A tryptophan sits among leucines on a largely helical face of the target, a DUF6794 domain-containing protein from unclassified Xanthomonadaceae. A phenylalanine lies in a nearby loop, and charged residues border the site. The binder is a nanobody with three binding loops, CDR1 to CDR3.

Target sequence: MTWPRNVDKAVKRLLETLSAEEQEKIRVIPEDDLAGLHFGLGLWIRNEFGLWRGNRALSDSMCKEIYCHPDDLSGRIIRATWYQLQQQPATPEVP

Starting nanobody: EVQLVESGGGLVRAGGSLRLSCAASLRTFNSKLKLLGWFRQDPGKEREFVAAILPRGDGTSYPDSVKGRFTISKDNARNAVYLQMNNLKPEDTAVYYCAVSKSFNILDLPEFYWGQGTQVTVSS

Co-folded model of the target and the binder:
């Protein structure tokens, strides 16, 4: 019931959970290094978004294959979050 | 103010088991911690992630090299984190560090607080 049911809601929930400082640390990670988040942030996502516990709505929204492992699904959420962070200005121009 | 003390290391034959314990100071538990875990390190090499557990104890994460053999757990009442290591192999030989972090990123090492380490040696 509290789990996000699609990727867009998952990204929104994750951004609401992360502080601005945590978001900036993710934003500056090179895309090729996002795998480093698997064992920490990915762990949190898999647990909090119910990917092991039957959140089929979220899983189905991201997976068109016969099977997608929760490790892969959390990785897709992380990458989507990272892409959204790239679209935001890094700092305001006003001091 | 954060103090972590590992114990339980030692010498064991291949195929054997060890259980590591990490005692945390009273002030280690605060609302800003994101991860608790274990790392290991050979001399001259970078620290290698071994296991993580969420502060509430309801989720765990392991690399393929130890998955199925190692189990992290915690006792919230005792401020303690454990690592059960089964079916040990010579390549598991390392200094093992208990760690806690304010970051969800296991590579964000400046956000980690470390124990002193405990030696694990697995003989063939």

Numbering runs sequentially along each chain, without an antibody scheme. All structures and binding effects here are computed, not measured, and may be mistaken. Each variant is built on and compared with the incumbent, the best design so far.

## Variant 1

The binder's Ser61, in CDR2, hydrogen-bonds to the backbone of target Phe39 and rests against Phe39 and Leu43. How is predicted binding affected by Ser61→Asp?

Result: Positively, and this becomes the incumbent. Asp61 keeps the packing and trades the hydrogen bond for a salt bridge with target Arg46. That pairing probably outweighs the nearby negative charge of target Asp71 and the loss of binder Asp58's hydrogen bond to target Asn47.

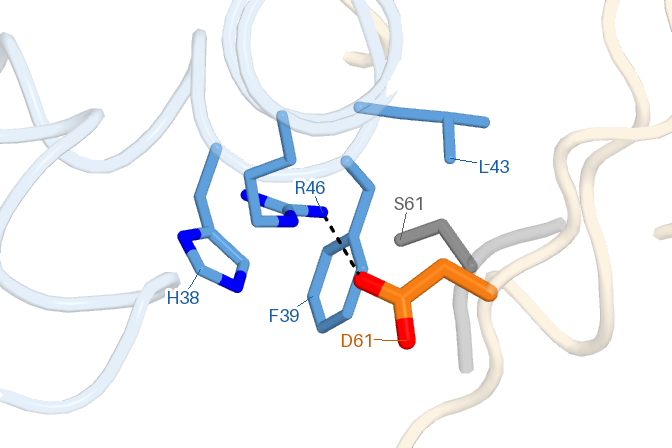
Ser61→Asp beside target His38, Phe39, Leu43 and Arg46, with the old side chain gray, the new one orange and target residues blue. These views use one predicted model apiece and draw its polar contacts as dashes; the discussion ignores those that don't recur across predictions.

## Variant 2

In CDR3, Phe104 nestles among target Leu18, Gly40, Leu41 and Trp44, with a backbone-to-backbone hydrogen bond to Leu41. Does Phe104→Lys strengthen or weaken the modelled complex?

Result: Weakens it severely, and the incumbent stays. No reliable binding arrangement emerges. This hydrophobic patch probably suits an aromatic ring and offers little to compensate a buried charge.

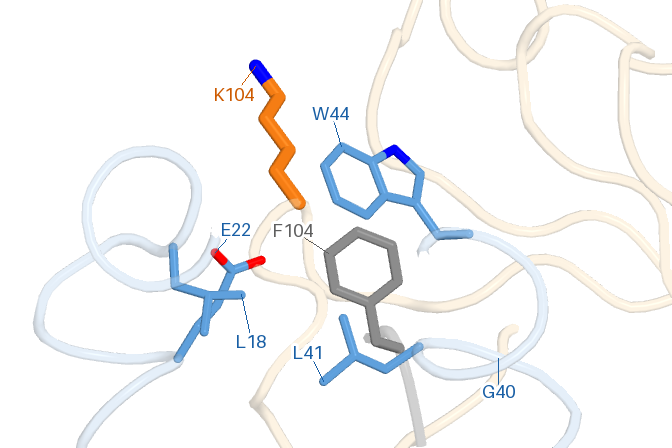
Phe104→Lys laid onto the incumbent's pose, with target Leu18, Glu22, Gly40, Leu41 and Trp44.

## Variant 3

Asn30, in CDR1, makes no consistent contact with the target. Does Asn30→Ser leave the predicted affinity intact?

Result: Yes, it is about the same, and the mutation is not kept. Serine stays clear of the target too, so this exchange of polar residues probably goes unfelt.

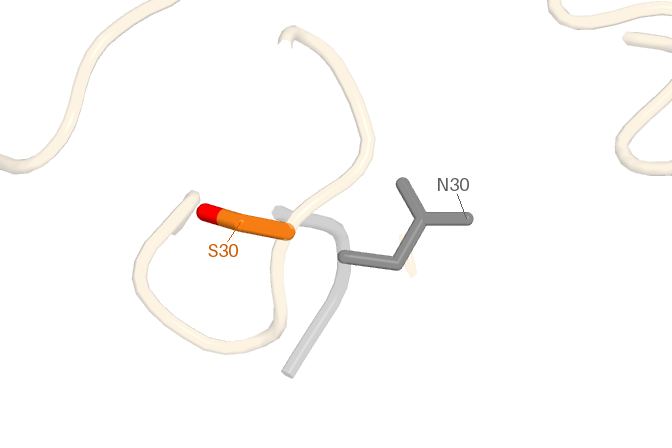
Asn30→Ser, with no target residue close enough to draw.

## Variant 4

Asp108, in CDR3, forms a salt bridge with target Lys25. Is Asp108→Ser bad news for predicted binding?

Result: No, neither good nor bad, and Asp108 stays. Ser108 loses the bridge and finds no other partner. The pairing may be worth little here, perhaps because binder Glu111 also engages Lys25.

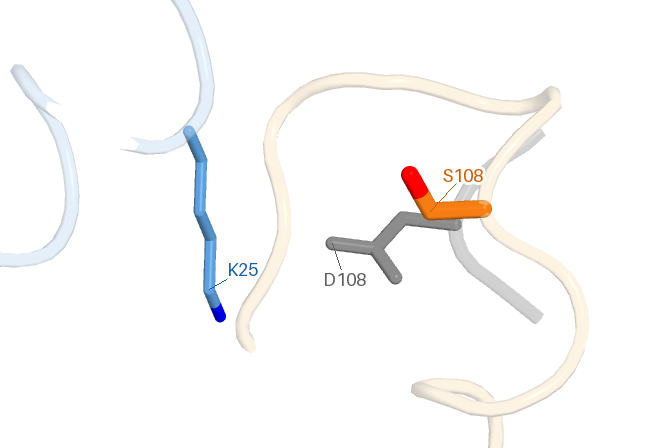
Asp108→Ser beside target Lys25.

## Variant 5

In CDR2, Ala52 grazes target Phe39 and Leu43, Gly59 grazes Leu43 and Asn47, and Thr60 just reaches Leu43. How is predicted binding affected by Ala52→Ser, Gly59→Ala and Thr60→Ser together?

Result: Positively, and all three are carried forward. Ser52 hydrogen-bonds to the Phe39 backbone, Ala59 settles against Leu43 and Asn47, and Ser60 remains marginal. Binder Glu111 also leans onto target Lys25. The added hydroxyl and methyl plausibly improve a close fit, but no single mutation can be credited.

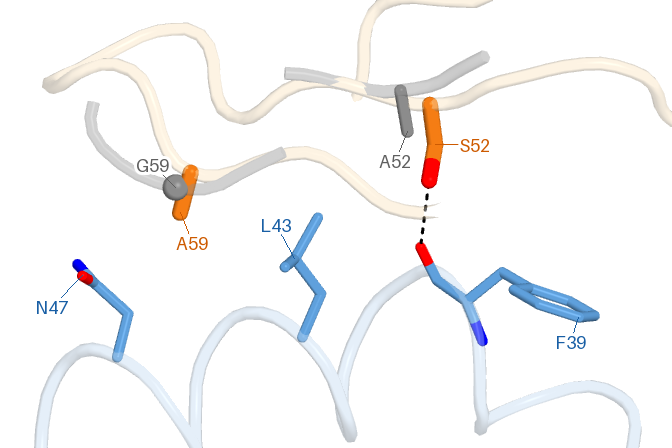
Gly59→Ala and Ala52→Ser with target Phe39, Leu43 and Asn47.

## Variant 6

The binder's Asp61 lies against target Phe39 and Leu43 and pairs with Arg46, close to the like-charged Asp71. Does the reversion Asp61→Ser strengthen or weaken the modelled complex?

Result: Weakens it, so Asp61 stays. Serine regains its hydrogen bond to the Phe39 backbone but loses the salt bridge and the packing against Phe39, while binder Glu111 eases off Lys25. Aspartate is now preferred in two backgrounds, which supports a role for the Arg46 pairing.

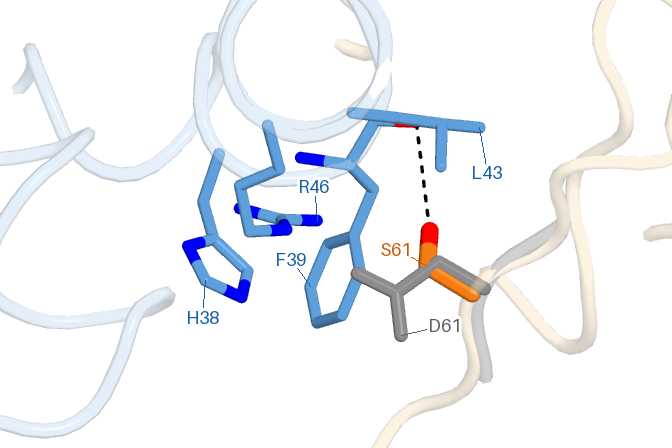
Asp61→Ser with target His38, Phe39, Leu43 and Arg46.

## Variant 7

Leu35, in CDR1, touches target Gly40. In CDR3, Phe104 occupies the patch around target Trp44, and Asn105 meets Gly36 and Leu37. Do Leu35→Arg, Phe104→Tyr and Asn105→Pro leave the predicted affinity intact?

Result: No, it drops sharply, and none is kept. The binder has no dependable placement. A charge against Gly40, a hydroxyl among leucines or a proline constraining the loop could each be responsible.

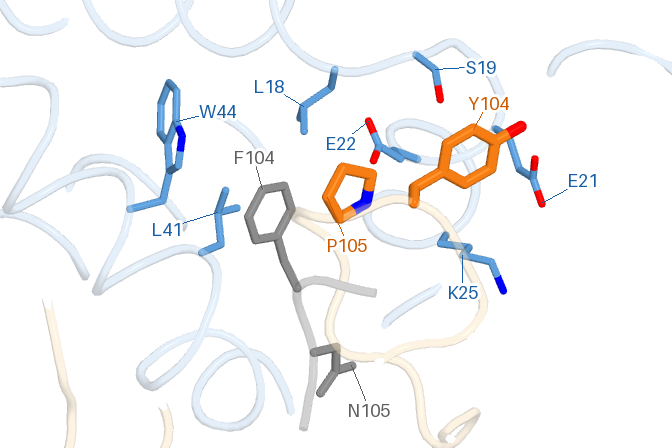
Phe104→Tyr and Asn105→Pro laid onto the incumbent's pose, near target Leu18, Glu22, Lys25, Leu41 and Trp44.

## Variant 8

Ile53, in CDR2, has no lasting contact with the target. Is Ile53→Glu bad news for predicted binding?

Result: Yes, very bad news, and Ile53 stays. Glu53 does not reach the target either, yet the binder shifts and its Asn105 leaves target Gly36. The isoleucine may support CDR2 from within the nanobody, where a charge would be disruptive.

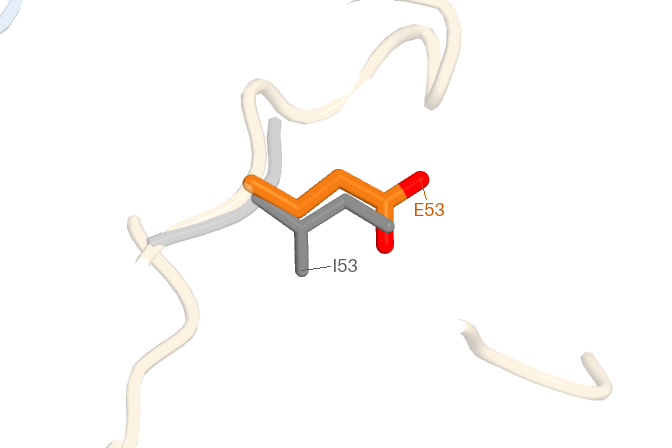
Ile53→Glu with the old binder laid onto the new pose and no target residue close enough to draw.

## Variant 9

Ser103, in CDR3, makes no regular contact with the target. How is predicted binding affected by Ser103→Thr?

Result: Positively, and Thr103 joins the incumbent. It rests against target Glu22. Binder Asp61 gains a hydrogen bond to His38, while Leu107 and Asp108 press against target Leu37 and Lys25, respectively. In exchange, binder Ala59 leaves Leu43, and Phe104 leaves Leu18 and Gly40. The branched side chain may both add contact and reseat the loop.

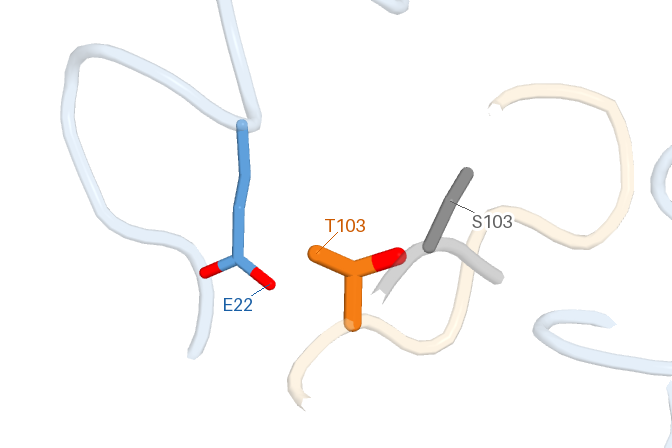
Ser103→Thr beside target Glu22.

## Variant 10

Gly57, in CDR2, stands apart from the target. Does Gly57→Ser strengthen or weaken the modelled complex?

Result: Does neither, and the incumbent is unchanged. Ser57 only brushes target Asn47, apparently too lightly to matter.

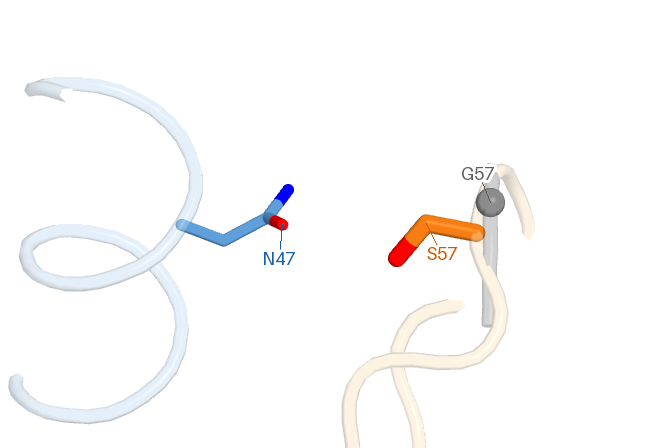
Gly57→Ser beside target Asn47.

## Variant 11

The binder's Ser52 hydrogen-bonds to the target's Phe39 backbone. In CDR3, Asn105 now skims target Lys25, Ile26, Ile29 and Leu37, while Leu107 lies against Ile29, Gly36 and Leu37. Do Ser52→Phe, Asn105→Trp and Leu107→Gln leave the predicted affinity intact?

Result: No, it falls steeply, and all are discarded. Trp105 spreads over target Glu22, Lys25, Ile26 and Leu37, Gln107 hydrogen-bonds to the Gly36 backbone, and Phe104 regains Gly40. However, Phe52 loses the hydrogen bond, Asp61 lets go of His38, and Glu111 no longer pairs with Lys25. The added bulk may displace useful polar contacts, though the blame cannot be divided.

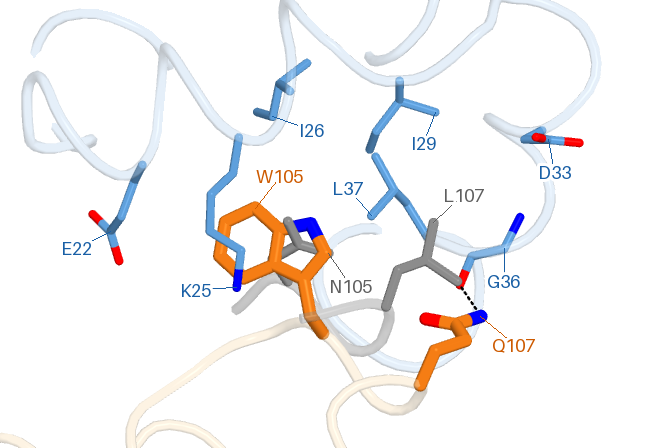
Asn105→Trp and Leu107→Gln with target Glu22, Lys25, Ile26, Ile29, Asp33, Gly36 and Leu37.

## Variant 12

The binder's Asp108 both leans against target Lys25 and forms a salt bridge with it. Is Asp108→Gly bad news for predicted binding?

Result: Yes, very bad news, and it is rejected. Gly108 has no partner, the binder shifts, and the Asp61 and Leu107 contacts with target His38 and Leu37 disappear. Since serine was tolerated in an earlier background, glycine's flexibility may matter more than the missing charge.

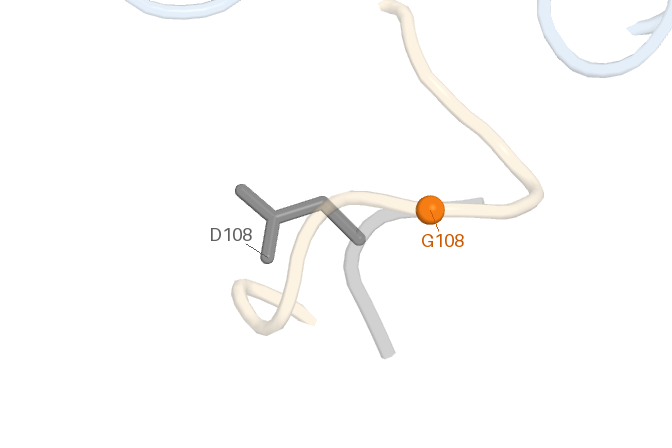
Asp108→Gly with the old binder laid onto the new pose and no target residue close enough to draw.

## Variant 13

Leu54, in CDR2, fits against target Leu43, Trp44 and Asn47. How is predicted binding affected by Leu54→Met?

Result: Very negatively, so Leu54 stays. Methionine still meets Leu43 and Trp44 but misses Asn47, and binder Leu107 loses target Leu37. Both side chains are hydrophobic, which suggests that leucine's branched shape matters.

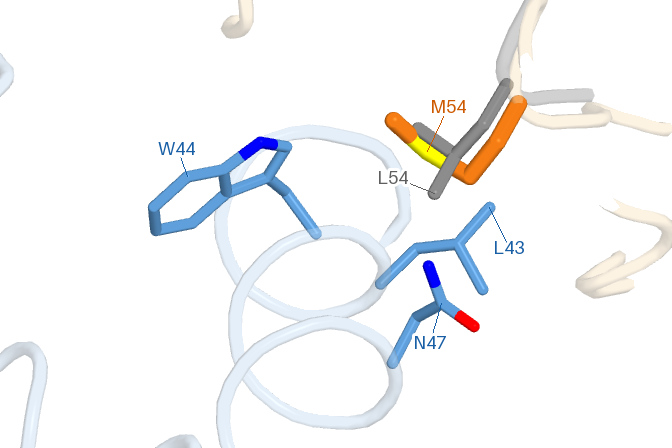
Leu54→Met with target Leu43, Trp44 and Asn47.

## Variant 14

Neither Leu33 in CDR1 nor Phe112 in CDR3 consistently touches the target. Do Leu33→Ile and Phe112→Leu strengthen or weaken the modelled complex?

Result: They strengthen it, and both are carried forward. Neither new residue contacts the target, but binder Phe104 now reaches Thr17 and Leu18 and gains a backbone hydrogen bond to Glu22. Binder Leu107 leaves Leu37, and Asp108 loosens against Lys25 while keeping its salt bridge. Altered packing inside the nanobody may reposition CDR3, through either mutation or both.

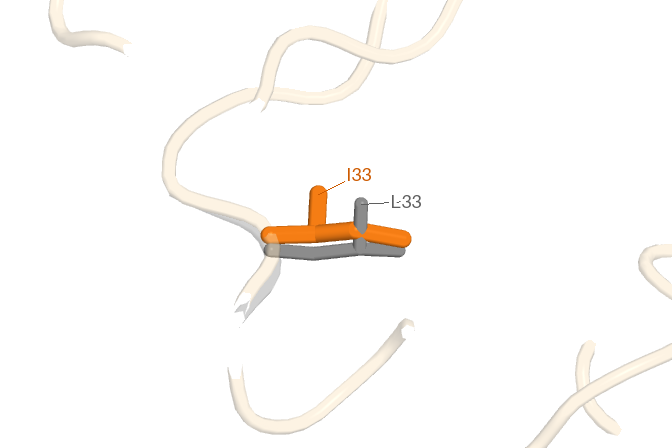
Leu33→Ile, with no target residue close enough to draw.

## Variant 15

In this incumbent, binder Asp108 meets target Lys25 through the salt bridge alone. Does Asp108→Gly leave the predicted affinity intact here?

Result: No, it again drops sharply, and Asp108 stays. The bridge goes, binder Thr103 leaves Glu22, and Phe104 loses Thr17 and its hydrogen bond to Glu22. Losses several residues along the loop fit the idea that glycine loosens CDR3.

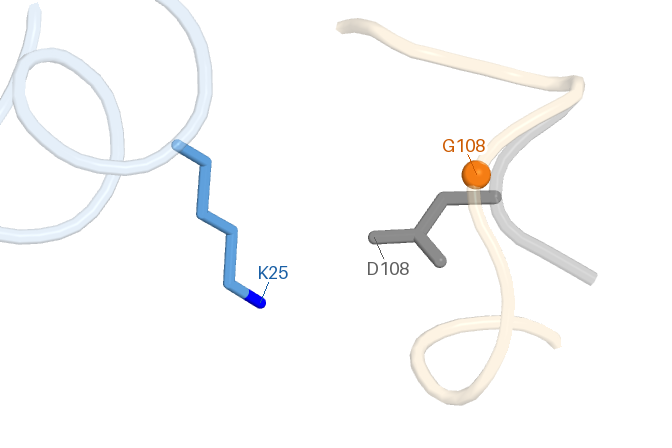
Asp108→Gly beside target Lys25.

## Variant 16

In CDR2, Ser52 bonds to the target's Phe39 backbone, Ala59 touches Asn47, and Asp61 engages His38, Phe39, Leu43 and Arg46. Are Ser52→Trp, Ala59→Leu and Asp61→Glu bad news for predicted binding?

Result: Yes, very bad news, and none is kept. No trustworthy complex emerges. Every replacement is larger, so crowding is a plausible cause, although glutamate preserves the charge and might behave differently alone.

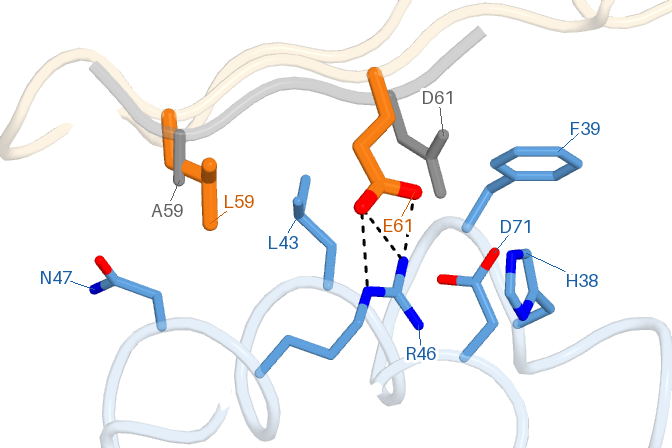
Asp61→Glu and Ala59→Leu with target His38, Phe39, Leu43, Arg46, Asn47 and Asp71.

## Variant 17

Arg56, in CDR2, has no steady partner on the target, while Ile106, in CDR3, rests against target Phe39. How is predicted binding affected by Arg56→His and Ile106→Arg?

Result: Very negatively, and both are discarded. His56 remains unengaged, and Arg106 lies against Gly36 and Leu37 instead of Phe39. Binder Phe104 loses Thr17 and Leu18, and Leu107 loses Gly36. A long, charged residue probably suits Phe39 poorly, though His56 may contribute.

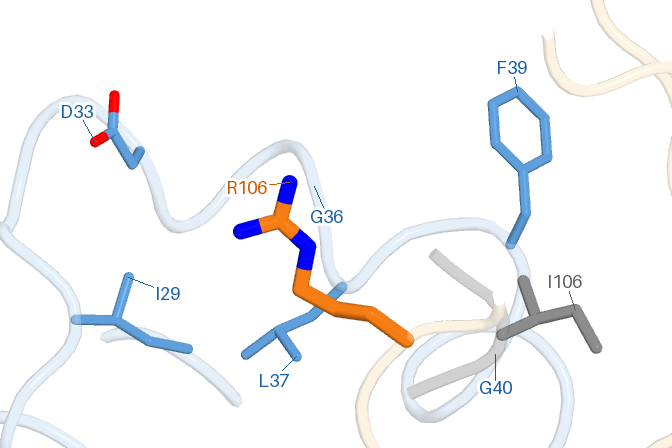
Ile106→Arg with target Ile29, Asp33, Gly36, Leu37, Phe39 and Gly40.

## Variant 18

The binder's Leu54 and Phe104 both contact target Trp44 and nearby leucines, while Asp61 engages His38 and Arg46. Do Leu54→Lys, Asp61→Leu and Phe104→Val strengthen or weaken the modelled complex?

Result: They weaken it greatly, and the incumbent stands. The binder cannot be placed with confidence. Charging a hydrophobic contact, removing a salt bridge and shrinking an aromatic side chain could all play a part.

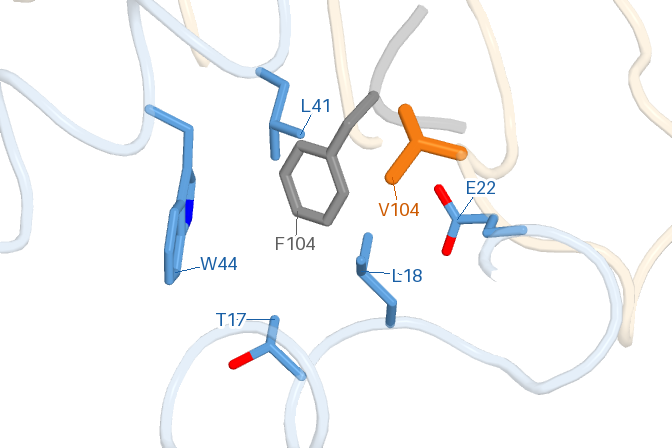
Phe104→Val laid onto the incumbent's pose, with target Thr17, Leu18, Glu22, Leu41 and Trp44.

## Variant 19

The binder's Ile106 sits against the target's Phe39. Does Ile106→Tyr leave the predicted affinity intact?

Result: No, it falls steeply, and Ile106 stays. Tyrosine only grazes Phe39, and binder Phe104 loses Thr17. As with arginine, a larger and more polar side chain seems to fit this spot poorly.

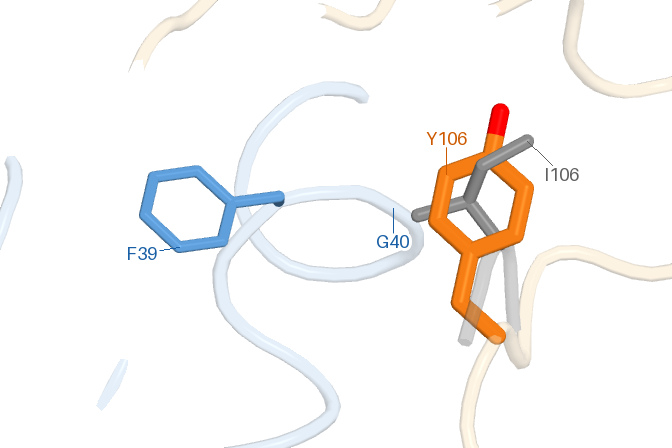
Ile106→Tyr with target Phe39 and Gly40.

## What the target wants

The best design is variant 14, which carries Leu33→Ile, Ala52→Ser, Gly59→Ala, Thr60→Ser, Ser61→Asp, Ser103→Thr and Phe112→Leu. It is predicted to bind far better than the starting nanobody, with a confidently modelled interface.

Final sequence: EVQLVESGGGLVRAGGSLRLSCAASLRTFNSKIKLLGWFRQDPGKEREFVASILPRGDASDYPDSVKGRFTISKDNARNAVYLQMNNLKPEDTAVYYCAVSKTFNILDLPELYWGQGTQVTVSS

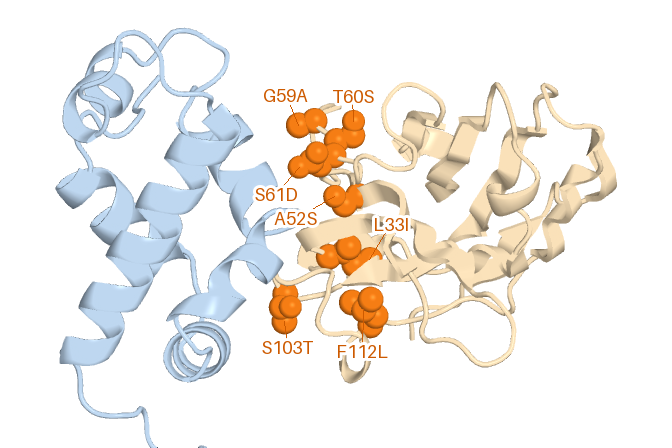
The final complex, with the target pale blue, the binder pale orange and side chains that differ from the start as orange spheres.

The predictions favor a hydrophobic center with closely matched shapes: binder Phe104 against target Thr17, Leu18, Leu41 and Trp44, branched Leu54 against Leu43, Trp44 and Asn47, and compact Ile106 against Phe39. Binder Leu35 and framework Phe49 also contact the target's Gly40 and Phe39, respectively, though their individual worth is untested.

Around that center, they favor aspartate at binder position 61 for target Arg46 and His38, and threonine at 103 beside Glu22. Small residues at 52 and 59, and the Ile33 and Leu112 pair behind the interface, are supported only in combination. Binder Asp108 and Glu111 pair with target Lys25, although serine at 108 was tolerated earlier.

The predictions argue against charge at binder positions 53 and 104, glycine at 108, and even the seemingly mild methionine at 54 or tyrosine at 106. Combinations that add bulk to the closely fitted part of CDR2 also fare poorly.